The target was a bacterial carrier domain-containing protein: MDEATIRKNLKRWILDHSKVAVRGDLQDDTPILEQGILSSLDIVEFVLYIESLRGEEVDTDAIEPEVFTSVETLWKGFFEPLRKSA

The starting binder was an antibody Fv, numbered here sequentially along each chain: VH: EVQLVESGGGLVQPGRSLRLSCTASGFNVRYAQISWVRQAPGKGLEWVAEIITHKGEVHTEYAESVKGRFTISRDDSKSIVYLQMNSLRTEDTALYYCTRLSFAFARGGYHLYYYMDVWGKGTTVTVSS VL: DIQMTQSPSSVSASVGDRVTITCRASQSNVYGINWYQQKPGKAPKLLIYATNKLQSGVPSRFSGSGSGTDFTLTISSLQPEDFASYFCQQGSSYPWTFGGGTKVEME

Folding the sequences together gives this model.
């Protein structure tokens, strides 16, 4: 699955699970927690979805708190390392 | 920059009320997880109350020692979190801090845990006859 | 409620000493401990979250470890600015609870 598709799937999941109205398109740098689009209570379910996109489990002990800031940080934290190791 | 500034402390008699304010800047207080934590003179830290919004609904939690007497609330337009303290007792005497919480994953599982990454300087409440 | 028992309540130490502070949870379902430093007249400051992760800007001489019910904060080589009180805190379930504190003071 290529980068563009992963970023699109992340945005779709975020929008499907938000009850806060998001004006316009969700951008890769939109701060999803700071703007209340998701909250900390969504994060466990989101990580399970991220695992399904990765095709492998996430090491939850290695997650930095800042990784959930935006689609861009999610890409860099959960997906970009997989491409470099492959 | 992220800041929390408390105000509204003072000297009050037992049984009276006082409202503390926590003014937030550098982030949207509506979607932050905010707690009050107090410290009696020469003592340790005690969590008091917390407010968070999830999916458009406000959720609050209280320590048993203040439940029914204290109310945490928020004015989003002013970026202020309030602690309304009713029926004050001498044991409520403390320095009251406003804190912002963040989260991390619990070790070995898919469960979150929380920590206080931003603290204000505190406001002093003295309850004395 | 999860009680956090912190020991010692105080320690006298010299610059360069290794200092270890312990924190014990009353229940085994505490999966992470946070550590805060508080200097006299100041607000607490986060040092360590998630048992062993250093907050940004915290010197590497601070480290945390532990699992189950037993957790430690270690200062590998005490510096003059490290004389302060230290508190552990569990963030697993309400109410958030703190240890009673450890005062690290100059010998």
């Amino acid at each position: 699955m290529d980068e563009a598709t992963i970023r699109k799937n992340l945005k779709r999941w975020i929008l499907d699970h938000s009850k806060v109205a998001v004006r316009g398109d969700l951008q890769d740098d939109t701060p999803i927690l700071e703007q209340g689009i998701l909250s900390s209570l969504d994060i466990v379910e989101f990580v399970l979805y991220i695992e399904s996109l990765r095709g492998e489990e996430v090491d939850t002990d290695a997650i930095e708190p800042e990784v959930f800031t935006s689609v861009e940080t999610l890409w860099k934290g959960f997906f970009e390392p997989l491409r470099k190791s492959a | 920059e992220v800041q929390l500034v408390e105000s509204g402390g003072g000297l009050v008699q037992p049984g009276r009320s006082l409202r503390l304010s926590c003014t937030a800047s550098g982030f949207n207080v509506r979607y932050a997880q905010i707690s009050w934590v107090r410290q009696a003179p020469g003592k340790g830290l005690e969590w008091v109350a917390e407010i968070i919004t999830h999916k458009g609904e406000v959720h609050t939690e209280y320590a048993e020692s203040v439940k029914g007497r204290f109310t945490i609330s928020r004015d989003d337009s002013k970026s202020i979190v309030y602690l309304q303290m009713n029926s004050l007792r001498t044991e409520d005497t403390a320095l009251y801090y406003c804190t912002r919480l963040s989260f991390a994953f619990a070790r070995g599982g898919y469960h979150l845990y929380y920590y206080m990454d931003v603290w204000g300087k505190g406001t002093t409440v003295t309850v004395s006859s | 409620d999860i009680q956090m028992t912190q020991s010692p309540s105080s320690v006298s130490a010299s610059v360069g000493d290794r200092v270890t502070i312990t924190c014990r949870a009353s229940q085994s379902n505490v999966y992470g401990i946070n550590w805060y430093q508080q200097k006299p007249g100041k607000a607490p400051k986060l040092l360590i979250y998630a048992t062993n992760k250093l907050q940004s800007g915290v010197p590497s001489r601070f480290s945390g470890s532990g699992s189950g019910t037993d957790f430690t904060l270690t200062i590998s080589s005490l510096q003059p600015e490290d004389f302060a009180s230290y508190f552990c805190q569990q963030g697993s379930s309400y109410p958030w609870t703190f240890g009673g504190g450890t005062k690290v003071e100059m010998e």

All structures and outcomes below come from computed predictions rather than measurements.

## Mutant 1: heavy-chain Y110E, L112Y, Y114V and light-chain Y49F

Next to the starting design, our first baseline, this mutant was predicted to bind far worse. In the baseline, heavy-chain Y110 lay against target V47, L48 and T60 and hydrogen-bonded to E51, while heavy-chain L112 covered target S40, I43 and V44. Heavy-chain Y114 grazed target S40 and L41, and light-chain Y49 rested on target P65.

The mutant could not be placed reliably on the target. A glutamate facing target E51 may have been repelled, and a tyrosine replacing leucine may have been crowded, but no single change can take the blame.

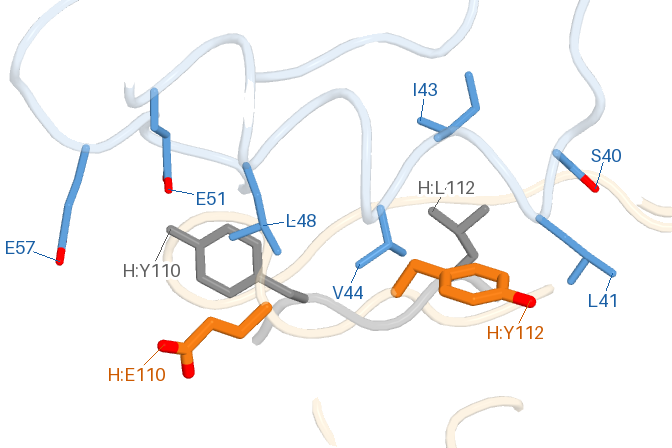
Heavy-chain Y110E and L112Y, with old side chains in gray, new ones in orange, and target residues including I43, V44 and E51 in blue. In every panel, a dashed line is a polar contact in that particular model; the discussion ignores those that don't recur across predictions.

## Mutant 2: light-chain K53R

Light-chain K53R appeared to have no real effect on predicted binding, and the baseline stayed. Lysine and arginine at this CDR-L2 position both hydrogen-bonded to the backbone of target D61. Each is a long, positively charged donor, which probably made them interchangeable.

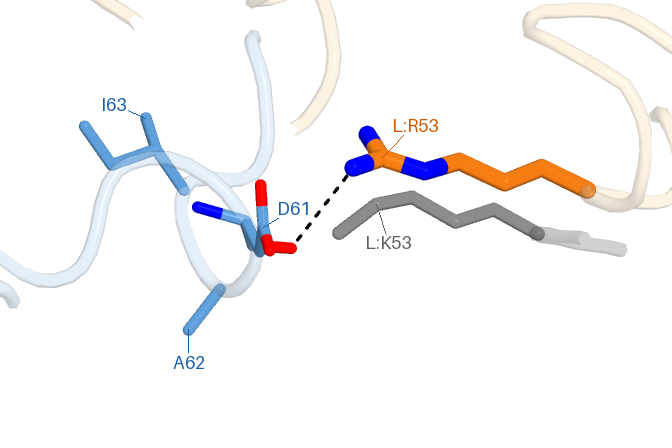
Light-chain K53R beside target D61, A62 and I63.

## Mutant 3: heavy-chain G108K

Here heavy-chain G108K kept modelled binding steady and was not adopted. The glycine, in CDR-H3, had made a backbone hydrogen bond to target D61. Lysine lost that bond and only brushed target T60, while heavy-chain L112 slipped off target S40. Those contacts were apparently dispensable in this setting.

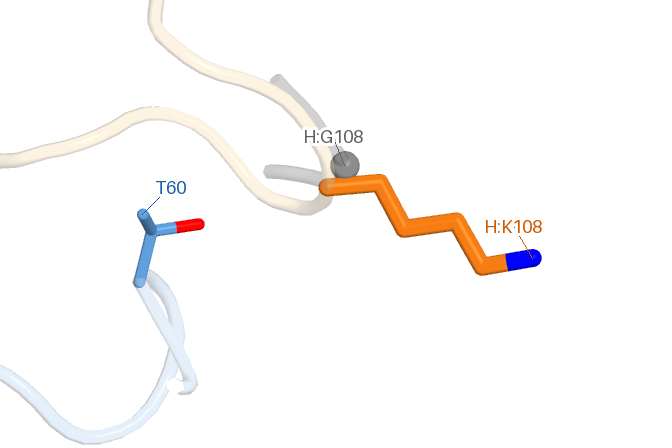
Heavy-chain G108K near target T60.

## Mutant 4: heavy-chain Y31F, R107S, Y110K and light-chain N52S

Relative to the baseline, these changes neither raised nor lowered predicted affinity, and none was kept. Heavy-chain F31 sat against target Q35 and G36 just as tyrosine had, suggesting that the hydroxyl added little. Heavy-chain K110 gave up the ring's packing against target V47 and T60, but still touched L48 and formed a salt bridge with E51. The charge pair may have offset the lost packing.

Heavy-chain position 107 still only skimmed target D61, and light-chain position 52 made no lasting contact either way.

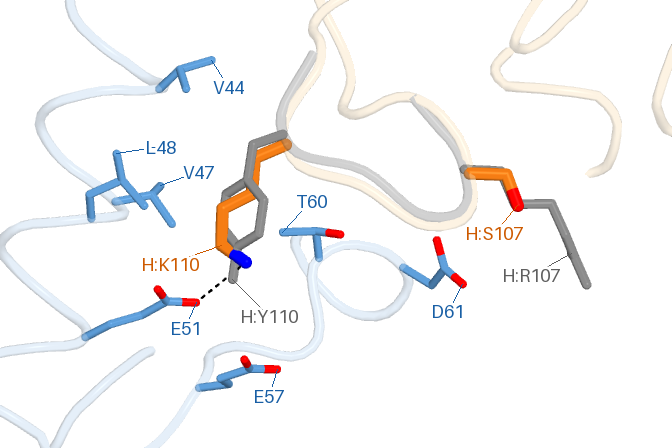
Heavy-chain Y110K and R107S with target residues including L48, E51 and D61.

## Mutant 5: heavy-chain Y31R

Compared with the baseline, the heavy-chain Y31R mutant was predicted to bind worse. In place of tyrosine's packing against target Q35 and G36, this CDR-H1 arginine hydrogen-bonded to the G36 backbone, touched S39 and formed a salt bridge with D42.

Although its neighbors also gained contacts, heavy-chain K55 lost its own salt bridge to target D42 and its bond to the H17 backbone, and heavy-chain L112 left target S40. The arginine may have competed for an acid that already had a good partner.

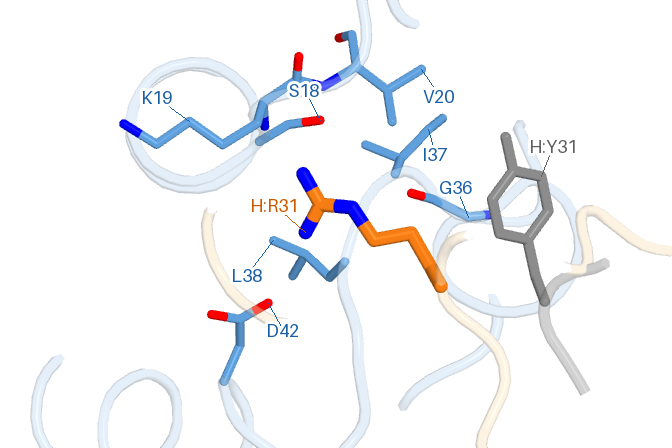
Heavy-chain Y31R among target residues including V20, G36 and D42.

## Mutant 6: heavy-chain G26E, K55E, F103E and Y110I

Together, these changes appeared to impair predicted binding severely. No dependable complex emerged, so only the old contacts offer clues. Heavy-chain K55E put an acid where lysine had paired with target D42. Heavy-chain F103E put another where a ring had nestled among target L33, S40, I43 and F68, a mostly greasy site where burying charge should be costly.

Heavy-chain Y110I also removed a hydrogen-bond donor for target E51, while heavy-chain G26 had no stable contact to lose.

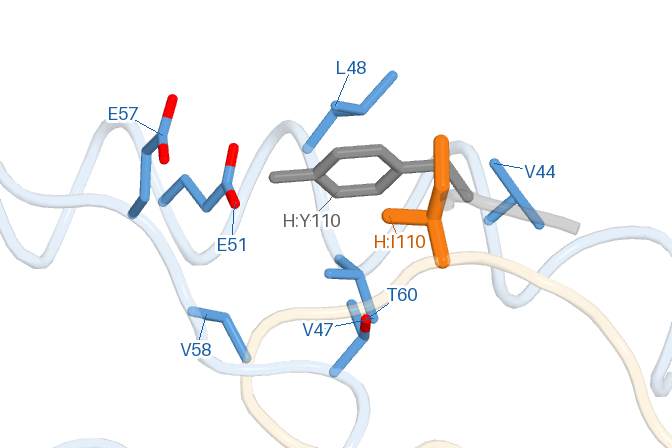
Heavy-chain Y110I, overlaid on the earlier design's pose, near target V47, L48, E51 and T60.

## Mutant 7: heavy-chain F105R

Here heavy-chain F105R sharply lowered computed binding. The phenylalanine had reached from CDR-H3 into a patch formed by target I43, V47, T60, I63 and F68. With arginine, no convincing bound arrangement was found. This change stood alone, so the inference is fairly direct: the largely hydrophobic patch probably could not compensate for stripping water from a charged side chain.

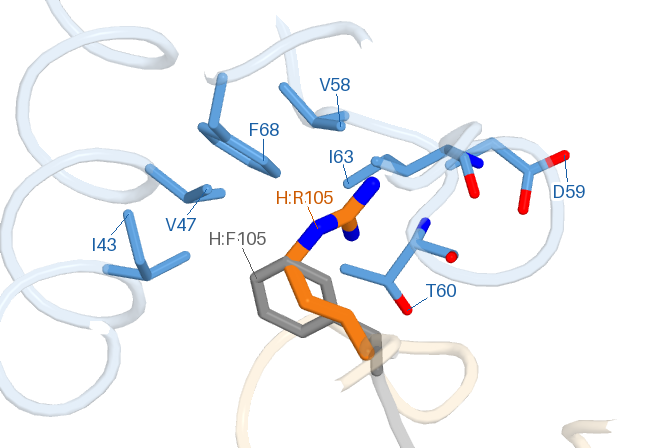
Heavy-chain F105R, superimposed on the earlier design's pose, with target I43, V47, I63 and F68.

## Mutant 8: heavy-chain Y114D

Consider heavy-chain Y114D. Relative to the baseline, predicted affinity was lowered. The tyrosine had made only glancing contact with target S40 and L41, yet aspartate left the binding mode uncertain. Such light contacts do not explain the loss, though the ring may have helped support CDR-H3.

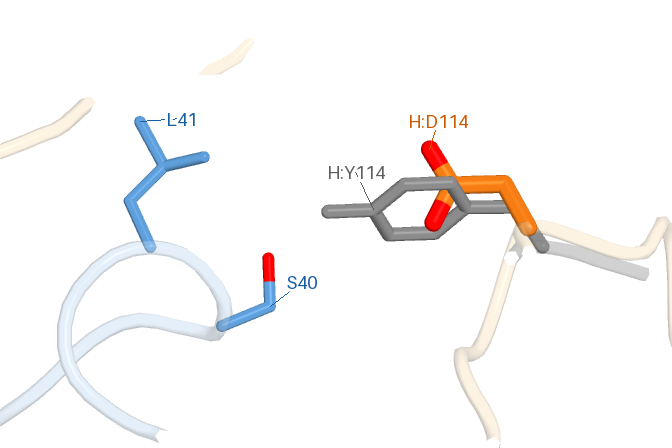
Heavy-chain Y114D beside target S40 and L41.

## Mutant 9: heavy-chain Y31F, F103L, R107T and light-chain Y49R

Next to the baseline, this combination was predicted to bind far worse, and it yielded no trustworthy complex. Heavy-chain Y31F and a small polar residue at 107 had been tolerated in mutant 4, so suspicion falls on the other changes. Leucine at heavy-chain 103 may have underfilled the site around target L33, I43 and F68, while arginine at light-chain 49 removed a ring suited to lying against target P65.

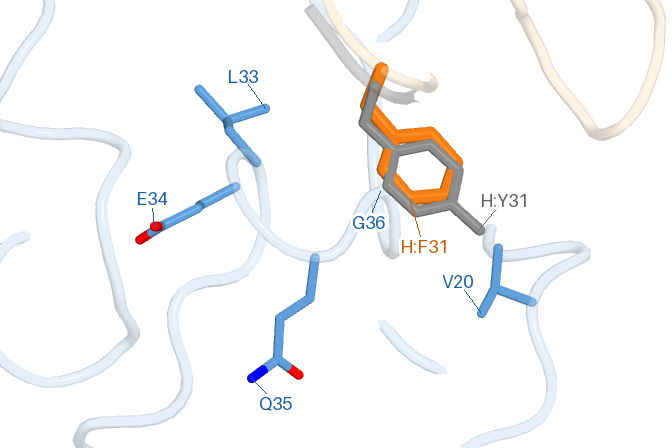
Heavy-chain Y31F with target residues including V20, Q35 and G36.

## Mutant 10: heavy-chain T53V, Y114T and light-chain Y49W

These changes appeared to impair modelled binding, and the antibody's placement became uncertain. Heavy-chain T53 had only brushed target S39. Losing the ring at heavy-chain 114 echoed mutant 8, and tryptophan at light-chain framework position 49 may have been too bulky beside target P65, but their effects cannot be separated.

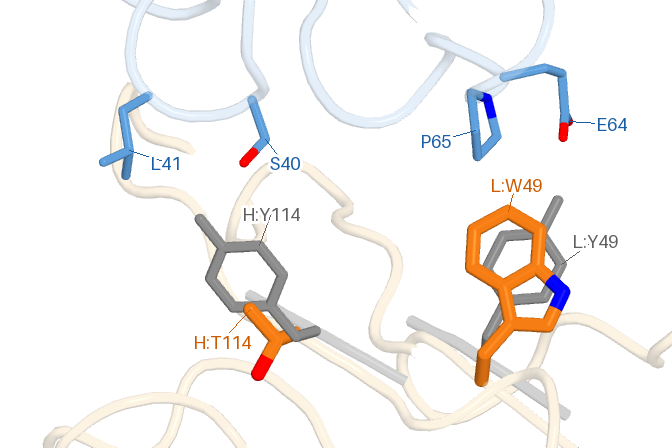
Light-chain Y49W and heavy-chain Y114T with target S40, L41, E64 and P65.

## Mutant 11: heavy-chain Y31F, H54D and light-chain K53R

Here the changes kept predicted binding steady, so the starting design remained the baseline. In CDR-H2, heavy-chain D54 stayed against target L41 but lacked histidine's hydrogen bond to S39, and heavy-chain K55 lost its bond to target H17.

Meanwhile, heavy-chain F31 added contact with target V20, heavy-chain F105 reached target V44, and light-chain R53 still held the backbone of target D61. Extra nonpolar packing may have balanced the missing hydrogen bonds.

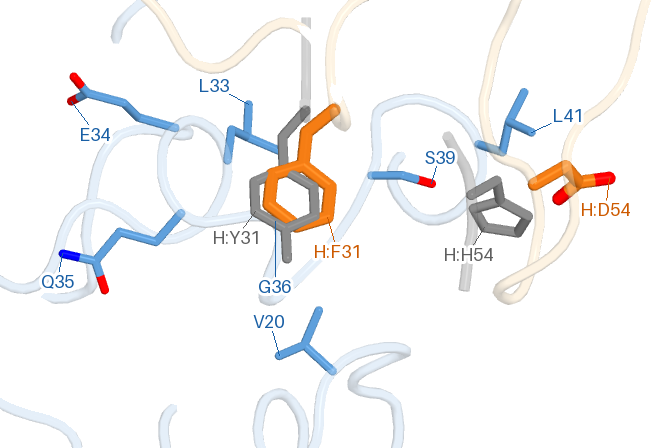
Heavy-chain Y31F and H54D near target V20, Q35, G36, S39 and L41.

## Mutant 12: heavy-chain R107K, L112S and Y114S

Relative to the baseline, these changes greatly lowered expected affinity, and no reliable bound structure was obtained. Heavy-chain R107K preserved the charge near target D61, making the serines likelier causes. One removed the leucine covering target I43 and V44, which a small polar side chain would struggle to replace. The other again removed the ring at heavy-chain 114.

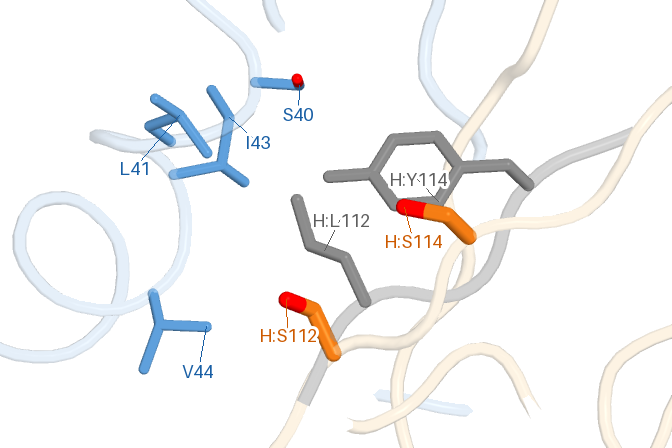
Heavy-chain L112S and Y114S beside target S40, L41, I43 and V44.

## Mutant 13: heavy-chain T53Q, S102T, A106G and R107S

Next to the baseline, this mutant was predicted to bind better, and all its changes were carried forward. The altered heavy-chain residues stayed peripheral: Q53 grazed target S39, G106 and S107 skimmed target D61, and heavy-chain T102 made no persistent contact.

Elsewhere, heavy-chain Y114 now packed against target S40 and hydrogen-bonded to it, while heavy-chain G108 lost its bond to target D61. CDR-H3 may have settled differently, though no individual change can be credited.

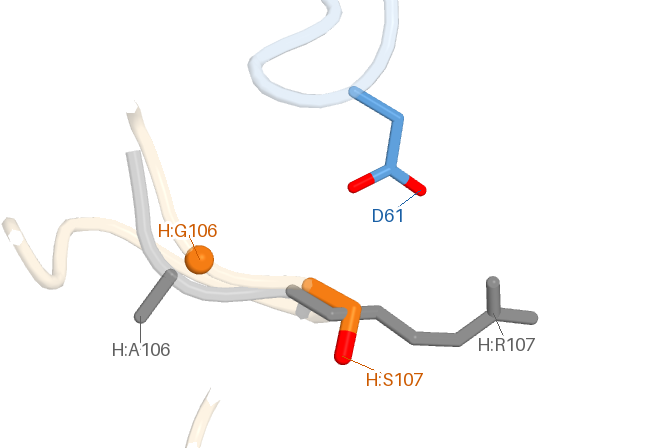
Heavy-chain A106G and R107S near target D61.

## Mutant 14: heavy-chain Y113N

Heavy-chain Y113N appeared to improve predicted binding greatly, and it joined the baseline. Neither tyrosine nor asparagine made steady contact with the target, although the backbone bond from heavy-chain G108 to target D61 returned. That hardly explains so large a gain. Perhaps asparagine favored the bound shape of the loop.

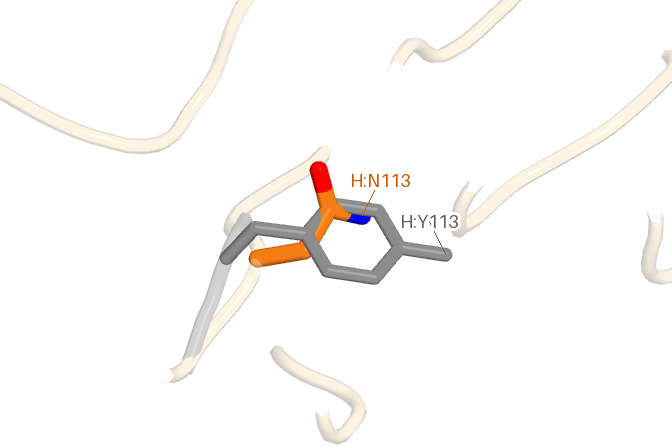
Heavy-chain Y113N, with no target residue close enough to be drawn.

## Mutant 15: heavy-chain A104S, F105M and Y110H

Here the changes raised computed binding and were kept. Heavy-chain M105 lost phenylalanine's contact with target I43 but still fitted against V47, T60, I63 and F68. Unlike the arginine tried earlier, methionine is flexible without being charged, which plausibly suited the patch. Heavy-chain H110 let go of target T60 while preserving the packing against V47 and L48 and the hydrogen bond to E51.

Heavy-chain S104, like alanine, scarcely reached target P65. A backbone bond from heavy-chain G106 to target T60 replaced the one from heavy-chain G108 to target D61. Which change drove the gain is unresolved.

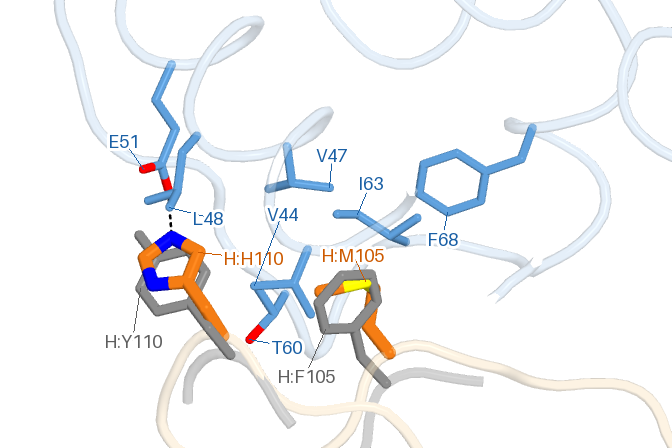
Heavy-chain F105M and Y110H with target V47, L48, E51, T60, I63 and F68.

## What the predictions favor

Mutant 15 was the best design overall, predicted to bind far better than the start: VH: EVQLVESGGGLVQPGRSLRLSCTASGFNVRYAQISWVRQAPGKGLEWVAEIIQHKGEVHTEYAESVKGRFTISRDDSKSIVYLQMNSLRTEDTALYYCTRLTFSMGSGGHHLNYYMDVWGKGTTVTVSS VL: DIQMTQSPSSVSASVGDRVTITCRASQSNVYGINWYQQKPGKAPKLLIYATNKLQSGVPSRFSGSGSGTDFTLTISSLQPEDFASYFCQQGSSYPWTFGGGTKVEME

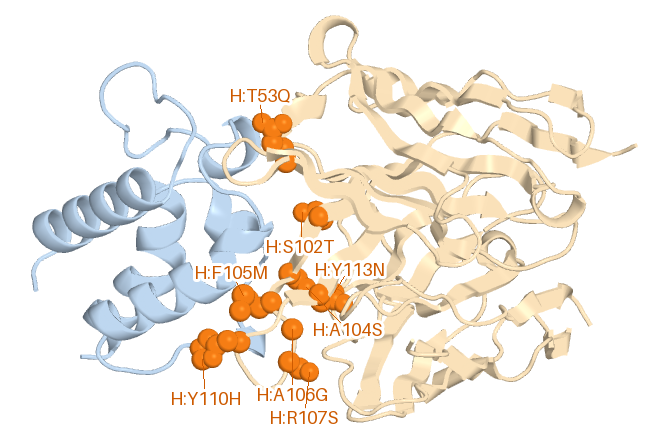
The whole final complex, with the target in pale blue, the binder in pale orange, and side chains that differ from the start as orange spheres.

The predictions favor a heavy-chain CDR-H3 that covers the target's hydrophobic helical surface: phenylalanine at 103, methionine or phenylalanine at 105, leucine at 112 and tyrosine at 114. Heavy-chain 110 suits a residue that can both pack and bond to target E51, as histidine, tyrosine and lysine did. Residues with little direct contact also matter, with heavy-chain N113 favored on its own and Q53, T102, G106 and S107 as a group.

Around that core, the models favor keeping an aromatic ring at heavy-chain 31, heavy-chain K55 paired with target D42, light-chain Y49 against target P65, and lysine or arginine at light-chain 53. They argue against charge in the hydrophobic patch, smaller side chains at heavy-chain 114, and new salt bridges that displace existing ones. Shrinking heavy-chain 103 or 112, or facing target D42 or E51 with an acid, also looks risky, though those changes were tried only in combinations.